Student: The target is the N-terminal, B12-binding domain of the trimethylamine corrinoid protein from Methanosarcina barkeri: MANKEEIIAKAKEAITDFDDELAEEVANEALAAGIDPVELIEKGFTAGMEEVGEKFGQGELFLPHVLAAAEAMNSGIKVITPEMEKRKSQTK

The starting binder is a nanobody, numbered sequentially along its chain: QLQLVESGGGLVQAGGSLRLSCTASGSTKAMGWFRQGPGKEREFVAVISYSGDLIYYVDSVKGRFTISRDNAKNTLYLQMNSLKSEDTAVYYCAAPSRRNPGKLYWGKGTRVTVSS

The predicted pose of the binder on its target:
Amino acid sequence: MANKEEIIAKAKEAITDFDDELAEEVANEALAAGIDPVELIEKGFTAGMEEVGEKFGQGELFLPHVLAAAEAMNSGIKVITPEMEKRKSQTK
Amino acid sequence: QLQLVESGGGLVQAGGSLRLSCTASGSTKAMGWFRQGPGKEREFVAVISYSGDLIYYVDSVKGRFTISRDNAKNTLYLQMNSLKSEDTAVYYCAAPSRRNPGKLYWGKGTRVTVSS
Repeated sequence: MANKEEIIAKAKEAITDFDDELAEEVANEALAAGIDPVELIEKGFTAGMEEVGEKFGQGELFLPHVLAAAEAMNSGIKVITPEMEKRKSQTK
Repeated sequence: QLQLVESGGGLVQAGGSLRLSCTASGSTKAMGWFRQGPGKEREFVAVISYSGDLIYYVDSVKGRFTISRDNAKNTLYLQMNSLKSEDTAVYYCAAPSRRNPGKLYWGKGTRVTVSS
């Protein structure tokens, strides 16, 4: 079983590599490992998107890259959204 | 190595329509259209995600151009309606490169000329 730091690094990589399948895989792995979904999003997926956005602003990437990264992030988010809704419901 | 081949360019009167196609030699992620007018830099026109759920256009073409794709055929389309002389350009298909981060694969382009 990969440790938390490895799983979060793979989540970031999935975004920067435009890999929607890896994004889904790592999101499932993170939930199975008990990783906080918010932490996975912020330190993994969002961190990857921030890197893509910085490179786009510097002219190193173009809009097709940004959309591919966004689609990969959406693929990961759809896996963890049910768990986040469950936690929101449980804290009422 | 991904290859992109555009087609469908030509001469058309202002107010007319054209449909561009771009066939990719393999599977892709998001794809887009760019254009380069006479004496101008290449500019973004439209982009669509693999699923088709994310689509963006440059403001000057909104409501007139429609980007779409057929993933079974590895083909990207640009339906151009209400064409203006300002739309005269070479239109390029583009897709992200996995082998060379920060690069796009580009087609050779297809010329669109809009006459008054």

How does it sit?

Tutor: Binder Ala30, Phe34, Phe44, Val47, Leu54, Tyr56, Pro96 and Leu104 cover a largely nonpolar, mostly helical target stretch from Phe62 to Ala70. Binder Tyr50 and Ser51 hydrogen-bond to target Glu71, and binder Lys29 pairs with target Asp20. All structures and binding effects here are computed, not measured.

Student: Binder Leu54 rests on target Leu67 and Ala70. How does L54I alter the interaction?

Tutor: The predicted interaction is diminished. Ile54 keeps only Leu67; branching nearer the backbone may fit this surface less well.

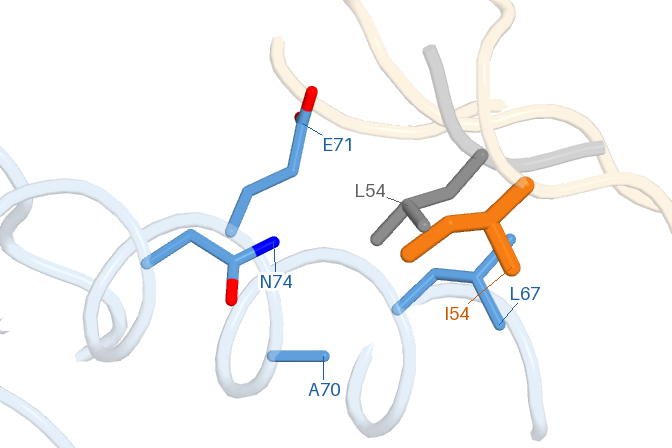
L54I beside target Leu67 and Ala70, with the old side chain gray, the new orange and target residues blue. Each close-up shows one of several predicted models, with close polar atoms joined by dashes; the text goes by what most predictions agree on, which may be fewer bonds.

Student: Binder Ala30 touches target Pro64, Leu67 and Ala68, while binder Lys103's backbone bonds to target His65. Is A30S/K103D an upgrade or a downgrade?

Tutor: A slight predicted upgrade, and it becomes the template for further mutations. Ser30 gives up Leu67 but hydrogen-bonds to Pro64's backbone, and Asp103 retains the His65 bond. The hydroxyl may help, though neither mutation is isolated.

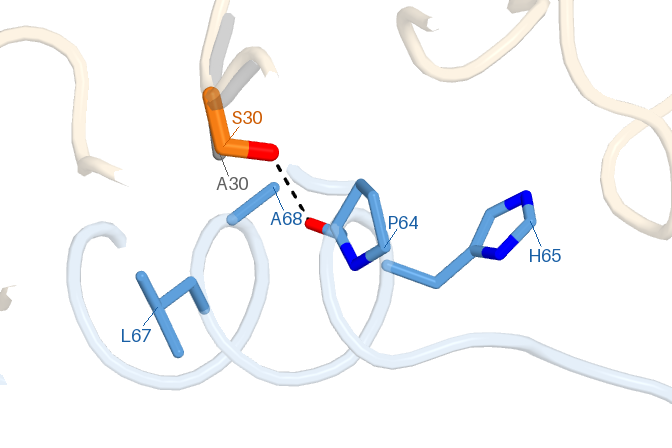
A30S beside target Pro64, Leu67 and Ala68.

Student: Does S30M, replacing that serine against target Pro64 and Ala68, favour binding or disfavour it?

Tutor: It strongly disfavours predicted binding. No reliable binding arrangement emerges, perhaps because methionine is too long for the space.

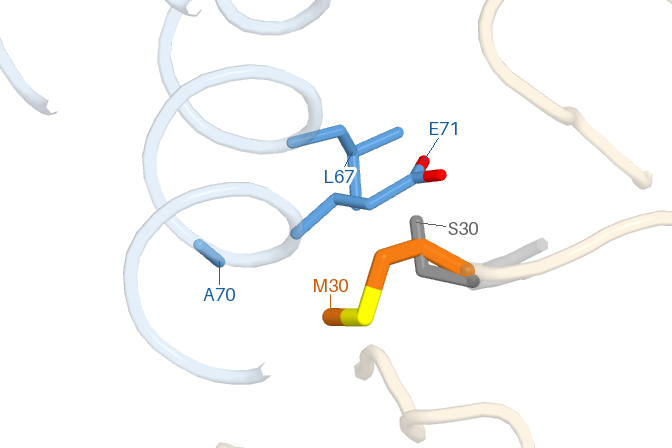
S30M near target Leu67, Ala70 and Glu71, with the old binder overlaid on the new pose.

Student: Binder Ser51 bonds to target Glu71 through backbone and side chain. With S51N, is binding increased, decreased or unchanged?

Tutor: About unchanged in the prediction, so serine stays. Asn51 bonds likewise, suggesting either small polar residue serves.

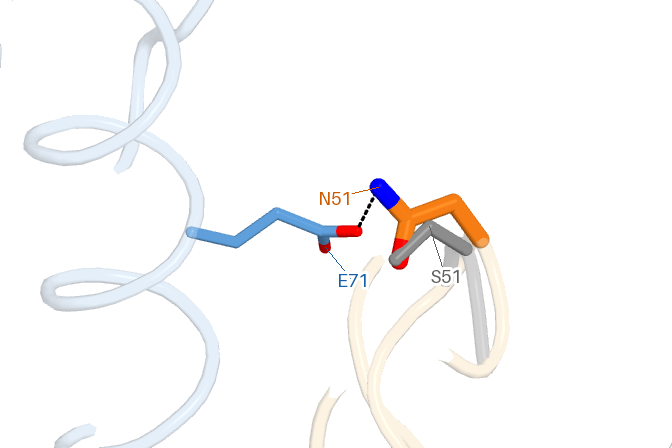
S51N beside target Glu71.

Student: What is your verdict on L54Y, replacing the leucine on target Leu67 and Ala70?

Tutor: Unfavourable; modelled binding goes down. Tyr54 meets target Leu67 and Glu71 and hydrogen-bonds to Asn74, but leaves Ala70. The new bond probably cannot offset a poorer fit.

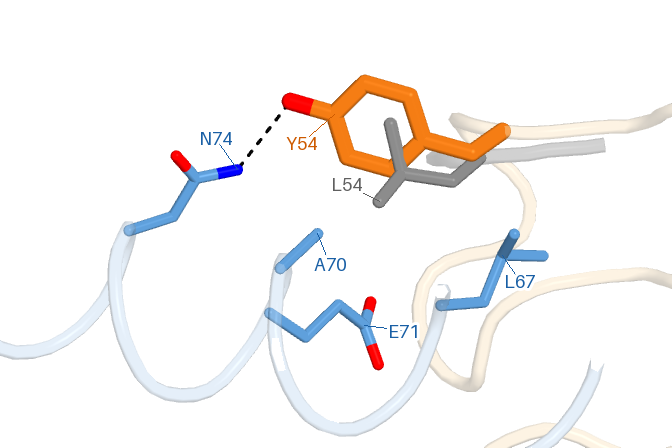
L54Y beside target Leu67, Ala70, Glu71 and Asn74.

Student: Binder Tyr50's backbone bonds to target Glu71, and binder Pro96 lies against target Pro64 and His65. How does changing both along with Leu54, in Y50W/L54I/P96Q, alter the interaction?

Tutor: It is predicted to diminish slightly. Trp50 keeps the bond, Ile54 touches target Leu67, Ala70 and Glu71, and Gln96 loses Pro64. Isoleucine's shape or glutamine's polarity could be responsible.

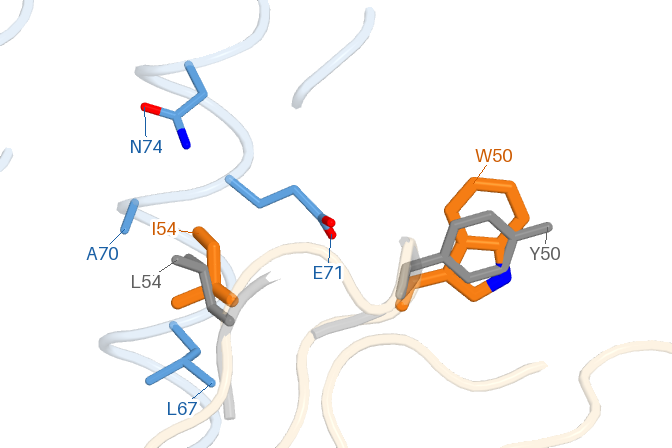
L54I and Y50W beside target Leu67, Ala70 and Glu71.

Student: Binder Arg98 bonds to target Asp17's backbone and pairs with Asp19; binder Gly102 grazes target Glu60, Leu61 and His65. Is L54K/R98K/G102Q, which also replaces the leucine, an upgrade or a downgrade?

Tutor: A predicted downgrade. Lys98 keeps only Asp19, Gln102 leans on Leu61, and Lys54 scarcely reaches target Leu67 and Asn74. Lost nonpolar packing at 54 is one plausible cause.

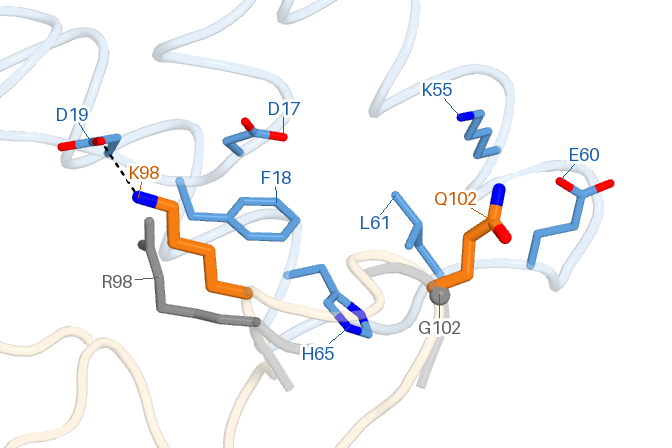
G102Q and R98K near target Asp17, Asp19, Leu61 and His65.

Student: Binder Pro96 touches target Pro64 and His65, binder Pro101 brushes target Leu61, and binder Asp103's backbone bonds to His65. Does P96L/P101A/D103E favour binding or disfavour it?

Tutor: It favours predicted binding and becomes the template. Leu96 keeps proline's partners, Ala101 reaches target Phe18, and Glu103 has no stable contact. Binder Lys29 also engages Phe18. Removing prolines may let the loop settle better, but no single mutation can be credited.

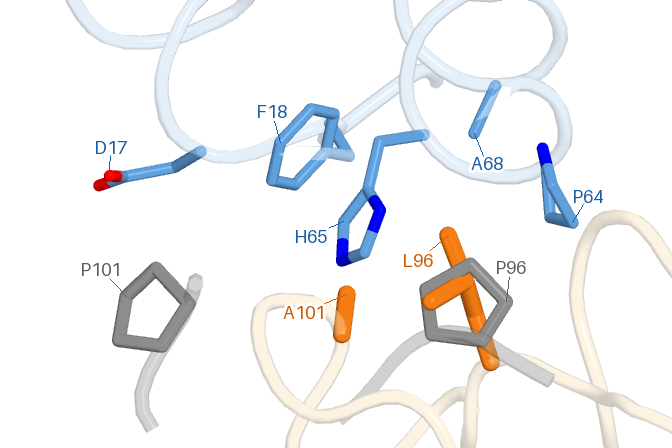
P96L and P101A near target Phe18, Pro64 and His65.

Student: Binder Lys29 now holds target Phe18 and Asp20, while binder Ser49 touches target Leu67 and bonds to Glu71. What is the verdict on K29M/S49I?

Tutor: Very unfavourable; computed binding drops sharply. Both replacements still pack, but their hydrogen bonds and the Asp20 salt bridge vanish. These acidic surroundings probably need polar partners.

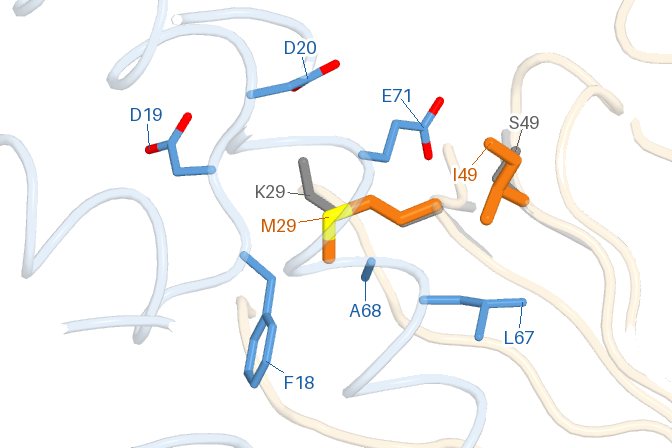
K29M and S49I near target Phe18, Asp20, Leu67 and Glu71.

Student: How would you classify Y50W alone, where the binder's backbone bonds to target Glu71?

Tutor: Expected binding is about unchanged, so tyrosine stays. Trp50 preserves the bond, which presumably depends little on the ring attached.

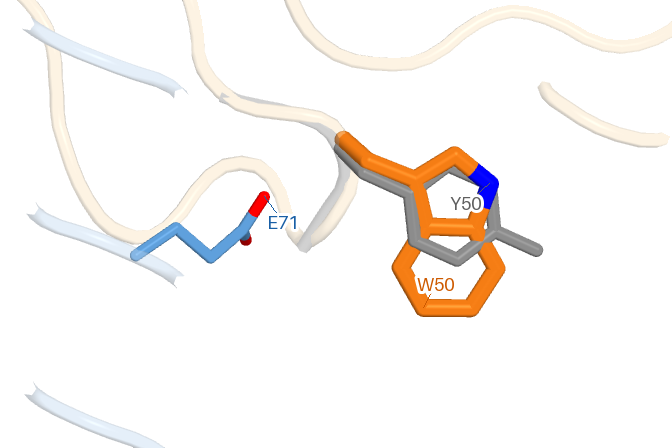
Y50W beside target Glu71.

Student: Binder Leu54 now covers target Leu67, Ala70 and Glu71. How does L54H alter the interaction?

Tutor: The modelled interaction is greatly diminished. His54 keeps Leu67 and bonds to target Asn74, but loses the other packing. As with tyrosine, that bond seems a poor exchange for leucine's fit.

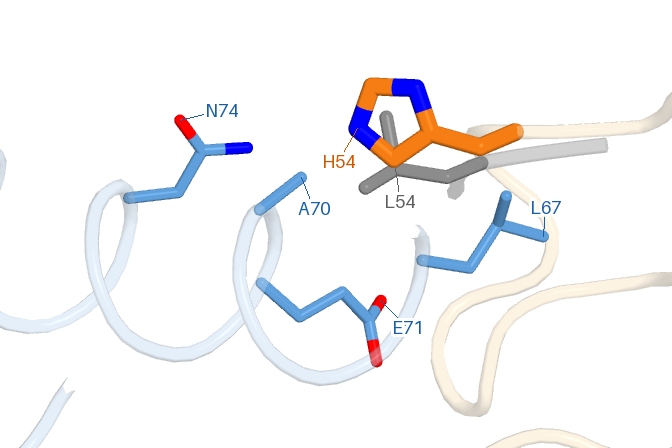
L54H beside target Leu67, Ala70, Glu71 and Asn74.

Student: K29V/S30L replaces the lysine on target Phe18 and Asp20 and the serine on target Pro64. Upgrade or downgrade?

Tutor: A large predicted downgrade, with no convincing placement of the binder. Crowding at 30 would echo S30M, though losing lysine may also matter.

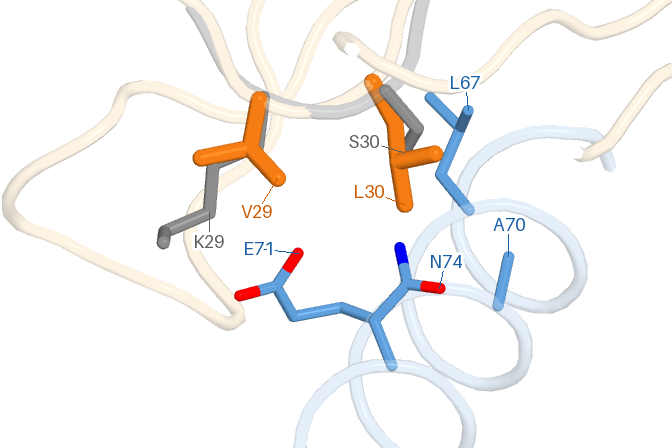
S30L and K29V near target Leu67, Ala70 and Glu71, with the old binder overlaid on the new pose.

Student: Binder Leu104 nestles against target Phe62, Pro64 and His65. Does L104D favour binding or disfavour it?

Tutor: The prediction strongly disfavours it. Asp104 retains only Phe62; a short, charged side chain is probably costly to bury among these rings.

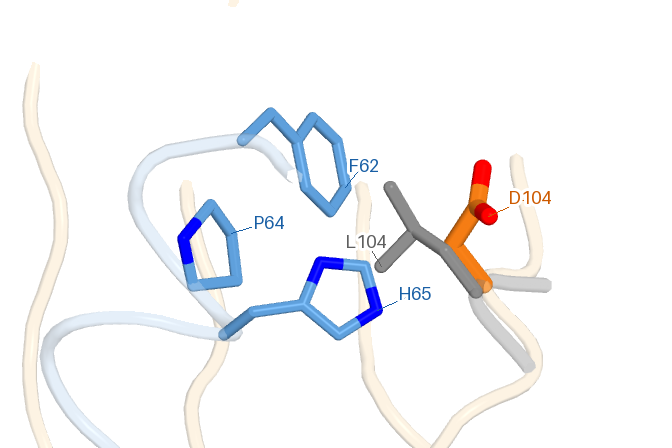
L104D beside target Phe62, Pro64 and His65.

Student: Binder Asn100 has no lasting target contact. With N100T, is binding increased, decreased or unchanged?

Tutor: Slightly increased in the prediction, making this the template. Thr100 makes no lasting contact either. Binder Lys29 trades its salt bridge with target Asp20 for a bond to Asp17's backbone, but the contacts don't clearly explain the gain.

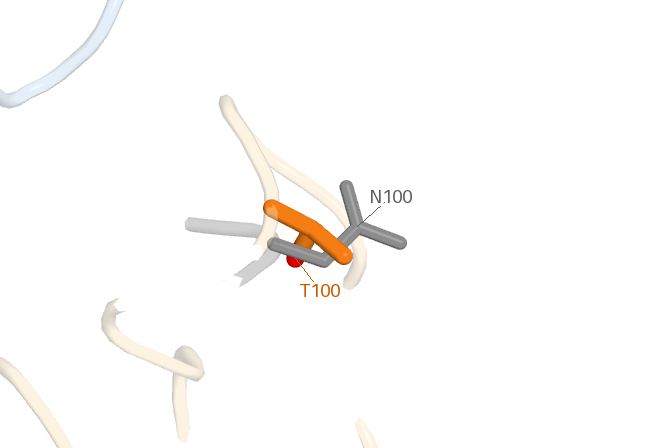
N100T, with no target residue near enough to draw.

Student: Binder Tyr50 and Gly102 make backbone bonds to target Glu71 and His65 respectively, and binder Leu54 still covers target Leu67, Ala70 and Glu71. Your verdict on Y50H/L54I/G102W?

Tutor: Unfavourable; predicted binding goes down. Those contacts all persist, though binder Phe34 loses target Phe62. Isoleucine is a suspect from the first round, but the cause is unresolved.

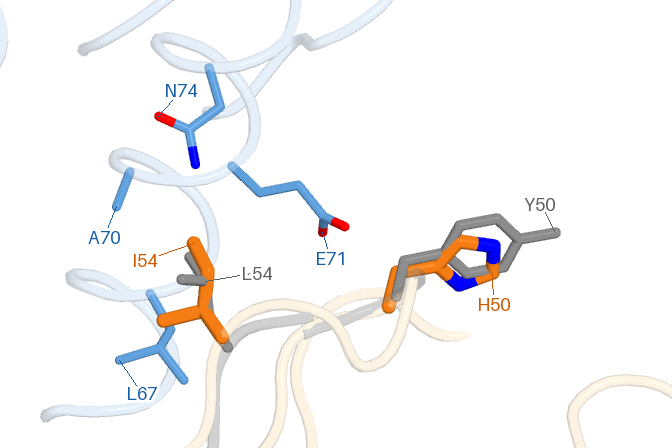
L54I and Y50H beside target Leu67, Ala70 and Glu71.

Student: Binder Leu96 now rests on target His65. How does L96N alter the interaction?

Tutor: The computed interaction is diminished. Asn96 touches target Pro64 instead. Together with the glutamine round, this suggests the position prefers a nonpolar side chain.

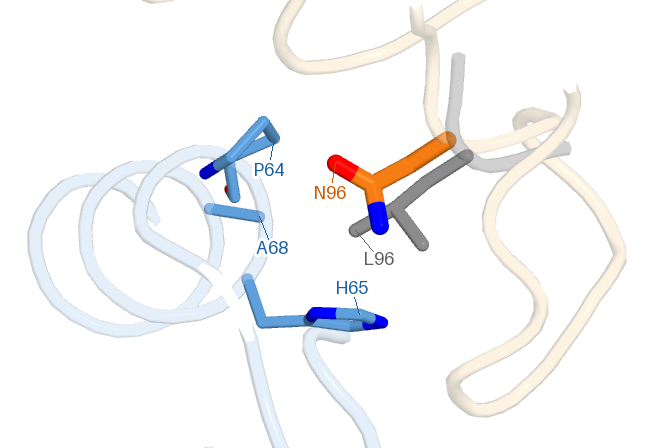
L96N beside target Pro64, His65 and Ala68.

Student: Which design is best overall?

Tutor: The template carrying A30S/P96L/N100T/P101A/K103E, which has a confidently modelled interface and far better predicted binding than the start: QLQLVESGGGLVQAGGSLRLSCTASGSTKSMGWFRQGPGKEREFVAVISYSGDLIYYVDSVKGRFTISRDNAKNTLYLQMNSLKSEDTAVYYCAALSRRTAGELYWGKGTRVTVSS

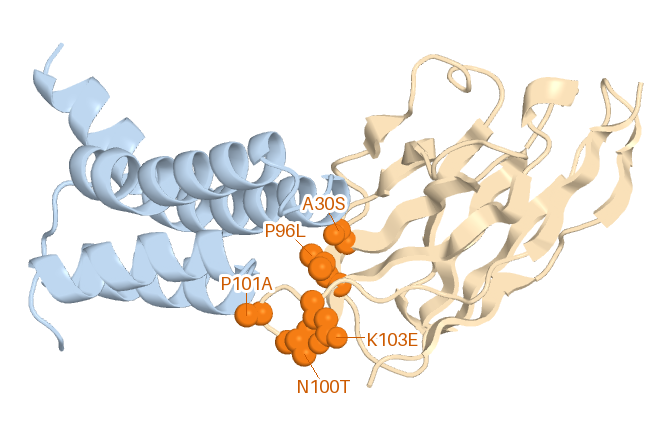
The final complex, with the target pale blue, the binder pale orange and side chains differing from the start as orange spheres.

Student: What does this target want from a binder?

Tutor: The predictions favour nonpolar cover for target Phe62 through Ala70, with leucines at binder positions 54, 96 and 104. Binder Phe34, Phe44 and Val47 also pack there, though no round varies them. Shape appears to matter at 54, where even isoleucine falls short.

Around that patch, they favour polar binder residues: a small Ser30 against target Pro64, Ser49 and either serine or asparagine at 51 beside target Glu71, and Lys29 and Arg98 facing the acidic target stretch from Asp17 to Asp20. The case for 29, 49 and 98 rests on combined mutations. Binder position 50 bonds through its backbone and accepts tyrosine or tryptophan.

They argue against bulk at 30, making 29 and 49 nonpolar together, amides at 96, aspartate at 104, and trading Leu54's packing for a hydrogen bond.